# A nanobody against a bacterial protein-glutamate O-methyltransferase

A tyrosine on a β-strand marks this site on a bacterial protein-glutamate O-methyltransferase, with charged residues nearby and a largely hydrophobic stretch of helix alongside. All structures and binding outcomes described here come from computation, not experiment.

Target sequence: MFTKLYYDILTDLIYKNTGIVFDEKKKYFVENRVKEHMEELGISSLKEYIYRLKVDKNVLKDFISKITVNETYFYREYYHLKALARLVQTENFGYPVKVLSIPCSTGEEPYSIAIVLNEVLENPLKFEVVGVDIDRNALERAKEGIYGKRSVSKLPSEYLEKYFDETPDGRWRVKEILRRRVRFYEGNILDRLFMKGLGTFHYVFCKNLLIYFDDRARMQAINNLYDIMADGGYLFLGHAESVSRSSSLFEPVKIEGTILYRKAVEEEEDEW

Starting nanobody: EVQLVESGGGLVQAGGSLRLSCVASGINIDDNAMAWYRQPPGNERDWVATIIFNFPLYADSVKGRFTVSRDNAKNTLYLQMNSLEPEDTATYYCWDFQFRIWGQGTLVTVSS

Predicted starting complex, target first:
Amino acid sequence: MFTKLYYDILTDLIYKNTGIVFDEKKKYFVENRVKEHMEELGISSLKEYIYRLKVDKNVLKDFISKITVNETYFYREYYHLKALARLVQTENFGYPVKVLSIPCSTGEEPYSIAIVLNEVLENPLKFEVVGVDIDRNALERAKEGIYGKRSVSKLPSEYLEKYFDETPDGRWRVKEILRRRVRFYEGNILDRLFMKGLGTFHYVFCKNLLIYFDDRARMQAINNLYDIMADGGYLFLGHAESVSRSSSLFEPVKIEGTILYRKAVEEEEDEW
Amino acid sequence: EVQLVESGGGLVQAGGSLRLSCVASGINIDDNAMAWYRQPPGNERDWVATIIFNFPLYADSVKGRFTVSRDNAKNTLYLQMNSLEPEDTATYYCWDFQFRIWGQGTLVTVSS
């Protein structure tokens, strides 16, 4: 159990590094993650731990990883993948089809997208998938592309056989055909310069992130996403997320029974 | 040690051309995503061009005038800048997305 002083110091460090807001209702979650990390480091004093966070960038990044990591799995929210498959067949953005997954966590979403695109597009050179996350440790796992049974349990068995190799210890490694089409980069959605450098995307998956931002950070994130999307491109948000307050930037569109957000474009006025 | 070193900057008249080089050491750039950024005097650093999946991407302000490319044998990223305008005056920086490192920059001055 943390004192109010220590909790405020920790949540301030989280906010300064991520933009994510933690209130008193999440104190137990933060306490548990800090206790786990202290045990891993062999540190018994919270005062010593906080000192280490301030002076050692690797300890700080591991702390951020512990706070931001969430479980995910292949083919999570399958209705979005169905919508992507339909859109890729009906939209004329040209090739390669470019997709961003942010946050990408341990990589299940980017690889799920790659499976869908490889199945729908007859040539794997016709698509590119970029995964971005602030969590360095999750990205290391995503680049390795090795997953346990729980993570792949929702995949159709035919895709598990087609796109994965079973490892000796009973896990599953994504095959090179997909790994070559997916790239993973450490970055913060709030870092405008970083985001612009990724280029332009036709489809953006930004799920289970915006809900953790305050209004200012959320608007900055939304603006950064808008700026990197192609005209008429599509934004995929998590179940409880919406950009309806940004209606001048995005138009809601119903595809495959779900709401997506299409980048609004300015229409030129007709001249007489 | 991983290092990026830019070169090729200098003074040039408007309408002229320059070719910038970014030599990488301690890493192999073959499939890395890499970018050029620039910082005009008294302004924020801004994006210019990226090569990712071996495809070039460009900021609108430089499309058609600048070309990003790389030579894997020389482990070097290039920026060919044509039809230069005074607004292109800036320090140009090389960036590697994998290693998250900057070069020291090279100054380009375009006079009218």

Residues are numbered sequentially along each chain, without an antibody scheme. Every mutation is made in the nanobody, and each variant is built on the running best and compared with it.

## CDR1 and CDR2 along the target strand

What does D31W/I52L do, given that Asp31 in CDR1 grazes target Arg183 and Ile52 in CDR2 rests against target Tyr185?

Prediction: Binding is essentially unchanged, and the starting design stays. Trp31 makes a backbone hydrogen bond to Arg183, while Leu52 keeps the Tyr185 contact, as a similar aliphatic side chain might.

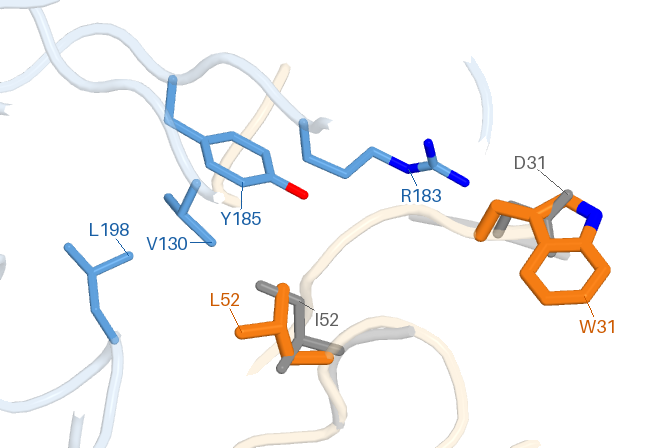
D31W/I52L, with old side chains gray, new ones orange, and target Val130, Arg183, Tyr185 and Leu198 blue. Here and below, any dashes link polar atoms that lie close in one sampled model; the text goes by what most predictions agree on, which may be fewer bonds.

## The phenylalanines and CDR3

Binder Phe53 lies against target Glu128 and Arg181 through Arg183, while Phe97 in CDR3 meets target Tyr185, Phe194, Gly197 and Leu198. How does F53A/F97Y fare?

Prediction: The variant is strongly disfavored by the calculation and is dropped. It cannot be placed reliably on the target, so the cause could be the lost ring, the added hydroxyl or both.

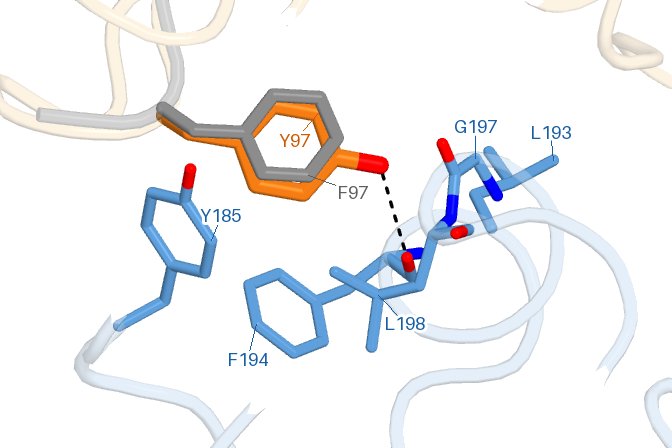
F97Y among target Tyr185, Phe194, Gly197 and Leu198.

Arg100 in CDR3 sits near the like charge of target Lys61 and engages target Glu186 through packing, a salt bridge and a hydrogen bond to its backbone. What follows from R100N?

Prediction: The variant is predicted to bind more weakly, so arginine stays. Asn100 keeps only the hydrogen bond, suggesting that this small polar side chain engages too little of Glu186.

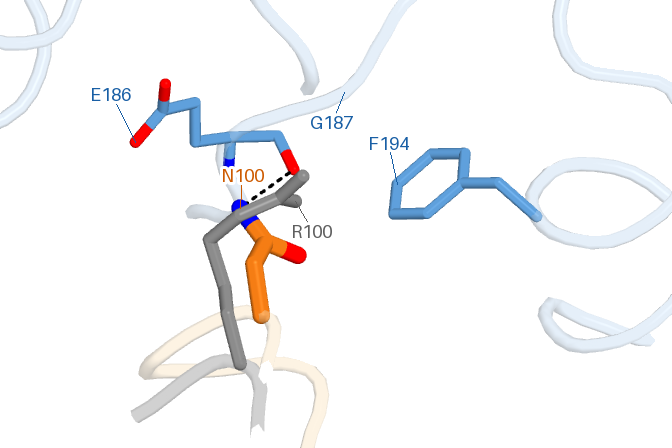
R100N beside target Glu186, Gly187 and Phe194.

What if binder Arg100, on Glu186, changes along with CDR1's Ala33, which touches target Tyr185, in A33V/R100K?

Prediction: Binding is computed to be much weaker, and neither mutation is kept. No dependable complex emerges. Lysine preserves the charge and branched valine might crowd Tyr185, but their effects are not separated.

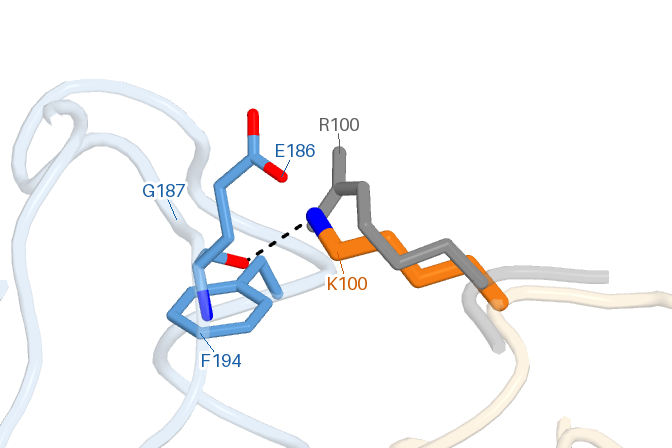
R100K near target Glu186, Gly187 and Phe194.

## Around target Tyr185

What happens when A33G removes the methyl group of binder Ala33, which leans on target Tyr185?

Prediction: The mutation is favored by the calculation, giving a new running best. Gly33 forms a backbone hydrogen bond to Tyr185, and binder Tyr37, Ile52 and Leu57 gain contacts with target Gly197, Arg183 and Lys98, respectively. Binder Phe55 loses touch with target Glu128. Removing the methyl probably lets the backbone settle closer.

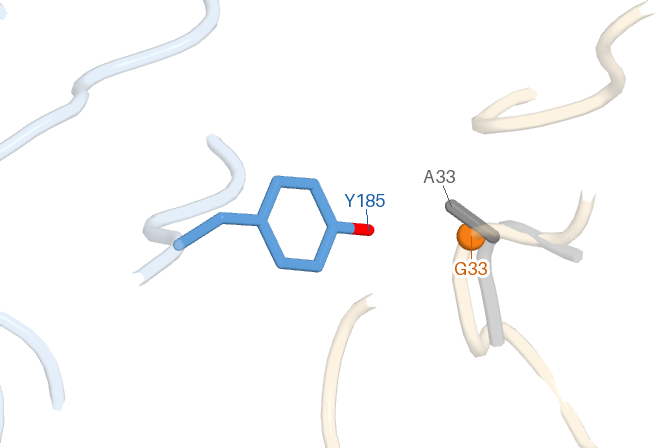
A33G next to target Tyr185.

In CDR3, Gln98 skims target Tyr185, and Arg100 still touches and hydrogen-bonds to target Glu186, now without a salt bridge. How does Q98D/R100K compare?

Prediction: Computed binding is about the same, so the running best stands. Asp98 packs against Tyr185, while Lys100 keeps the Glu186 packing but loses both the hydrogen bond and the proximity to target Lys61. Gains and losses may cancel.

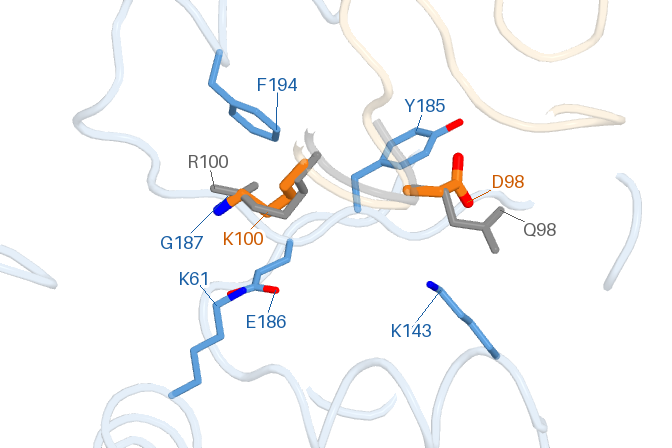
Q98D/R100K with target Lys61, Tyr185 and Glu186.

Asn54 in CDR2 only brushes target Glu128, as binder Gln98 does Tyr185. What comes of shortening both with N54S/Q98N?

Prediction: This variant is predicted to bind more tightly, and both mutations carry forward. The new residues touch the target just as lightly, so the contacts do not explain the gain.

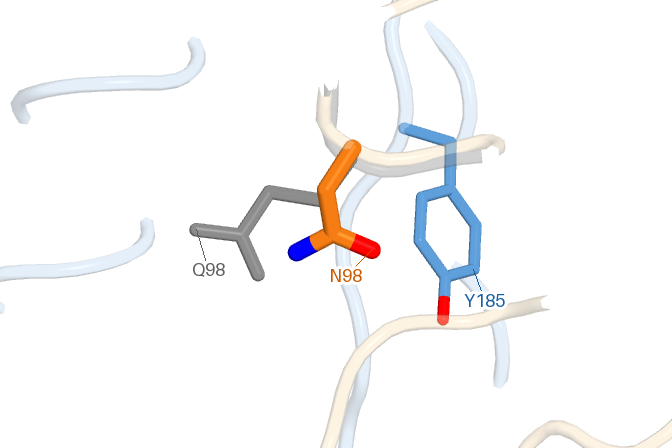
Q98N near target Tyr185.

## CDR3 between strand and helix

Binder Phe97 spans target Tyr185 on the strand and Phe194, Gly197 and Leu198 on the helix. What is the effect of F97L?

Prediction: Predicted binding is sharply reduced, and phenylalanine stays. Leu97 reaches only Tyr185. Binder Arg100 gains a salt bridge to target Asp191 but stops packing against Glu186, and binder Trp102 leaves target Leu193. Leucine seems too small to bridge strand and helix.

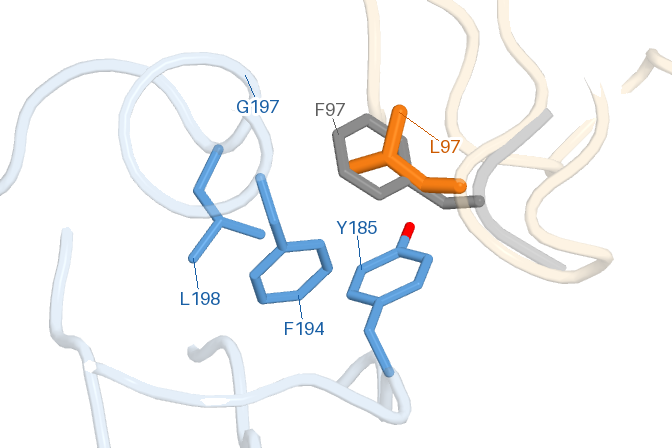
F97L facing target Tyr185, Phe194, Gly197 and Leu198.

How about F97M, which replaces the same bridging ring with a flexible hydrophobic chain?

Prediction: The mutation is computed to be highly unfavorable and is discarded. Met97 touches target Tyr185 and Gly197 but misses Phe194 and Leu198. Hydrophobicity alone apparently cannot replace a broad, flat ring.

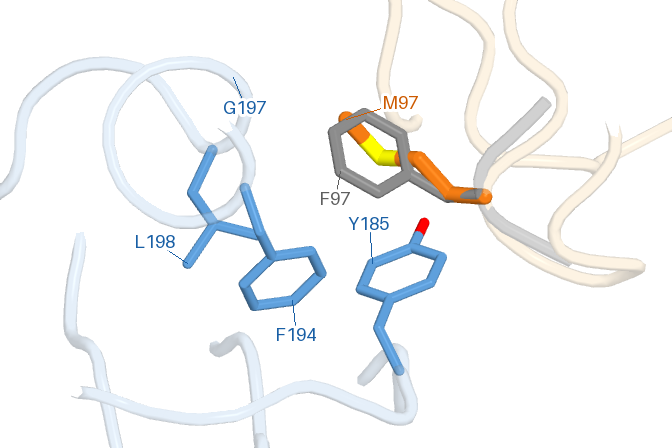
F97M amid target Tyr185, Phe194, Gly197 and Leu198.

## The CDR1 and CDR2 face

Binder Asp31 makes only glancing contact with target Arg183. What does D31Y change?

Prediction: The calculation shows little difference, and aspartate remains. Tyr31 is equally peripheral, probably leaving its ring little to bury against.

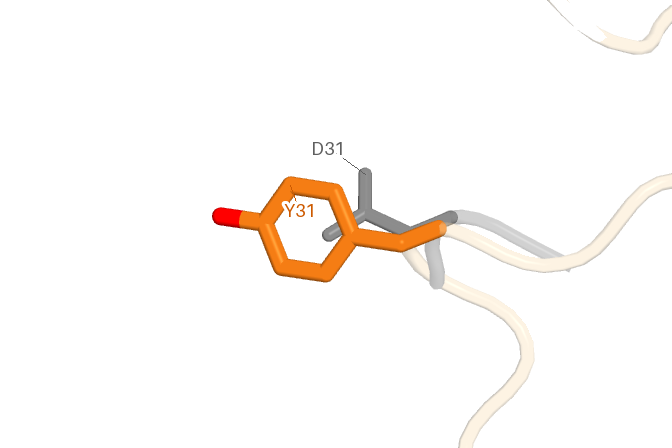
D31Y, with no target residue close enough to be drawn.

In the running best's model, Gly33 is only lightly in touch with target Tyr185, and binder Phe53 covers target Glu128, Val130, Arg181 and Arg183. Where does G33R/F53M lead?

Prediction: The variant is predicted to bind far worse and is set aside. Arg33 forms a salt bridge with target Glu128 and hydrogen bonds to target Tyr185 and the Leu198 backbone. However, Met53 scarcely reaches Arg183, and binder Ile52 loses Arg183 and Tyr185. The new polar contacts apparently cannot repay the lost packing.

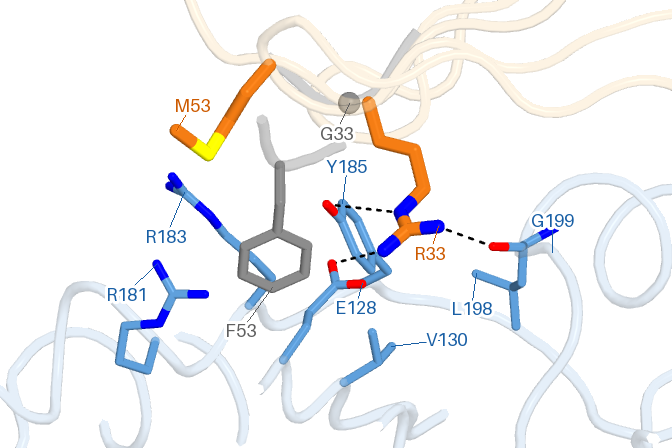
G33R/F53M with target Glu128, Arg183, Tyr185 and Leu198.

Binder Gly33 and Ser54 lie just within reach of target Tyr185 and Glu128, respectively. What if both become aromatic through G33Y/S54F?

Prediction: The calculation heavily disfavors the pair, leaving the running best in place. No reliable binding arrangement is found. Crowding at position 33 would fit the valine and arginine variants, although each also carries a second mutation.

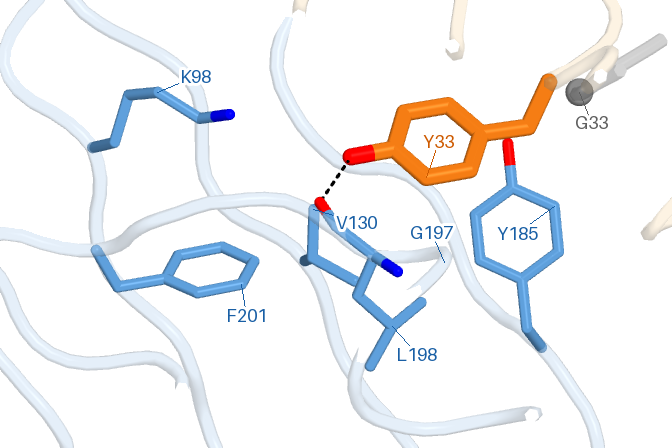
G33Y among target Val130, Tyr185, Gly197 and Leu198.

Binder Asp31 skirts target Arg183, and binder Phe53 sits against target Glu128, Val130, Arg181 and Arg183. How does D31N/F53Y turn out?

Prediction: Predicted binding is greatly reduced, and the variant is dropped. Asn31 and Tyr53 both merely graze Arg183, and binder Ile52 loses target Tyr185. Because position 31 tolerates other residues, the likelier cause is the added hydroxyl, which may not fit where the ring sat.

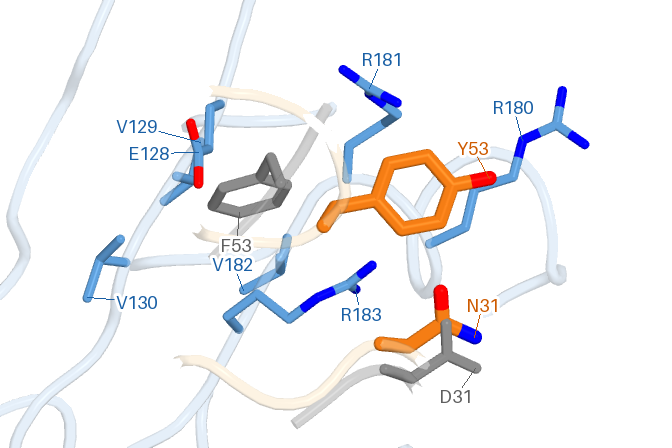
D31N/F53Y near target Glu128, Val130, Arg181 and Arg183.

## Beside the target's lysines

Leu57 in CDR2 contacts target Gly199, while binder Arg100 lies along target Glu186, close to Lys61. What results from L57S/R100H?

Prediction: The pair is computed to be favorable and joins the running best. Ser57 hydrogen-bonds to target Lys98, and His100 keeps both the packing and the hydrogen bond to the Glu186 backbone. The new bond may help, as may a mostly neutral histidine easing repulsion from Lys61, but neither is tested alone.

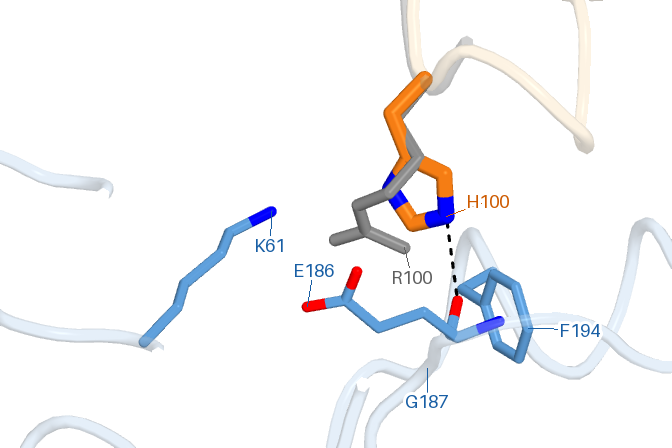
R100H with target Lys61, Glu186, Gly187 and Phe194.

## The whole interface

The overall best design carries A33G/N54S/L57S/Q98N/R100H and is predicted to bind far better than the start, with a confidently modelled interface.

Final sequence: EVQLVESGGGLVQAGGSLRLSCVASGINIDDNGMAWYRQPPGNERDWVATIIFSFPSYADSVKGRFTVSRDNAKNTLYLQMNSLEPEDTATYYCWDFNFHIWGQGTLVTVSS

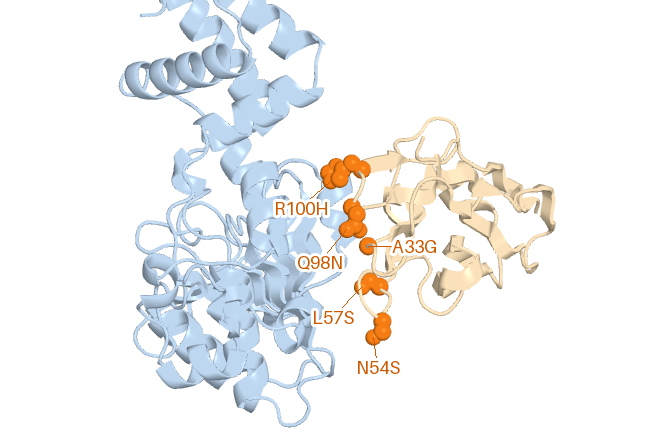
The final complex, with the target pale blue, the binder pale orange and side chains that differ from the start as orange spheres.

The predictions favor phenylalanine at binder position 97, bridging target Tyr185 and the helix, and at 53, against target Glu128 and Arg181 through Arg183, with aliphatic Ile52 alongside. They favor glycine at 33 and a residue at 100 that packs against target Glu186. His100 with Ser57, and Ser54 with Asn98, are supported only as pairs, while position 31 appears permissive.

The unvaried framework also contributes in the model: binder Tyr37, Arg45 and Trp102 meet target Leu193, and binder Asp46 and Trp47 engage target Lys196.

The calculations argue against aliphatic replacements at 97 and asparagine at 100 and, from paired mutations only, against replacing Phe53 or adding bulk at 33.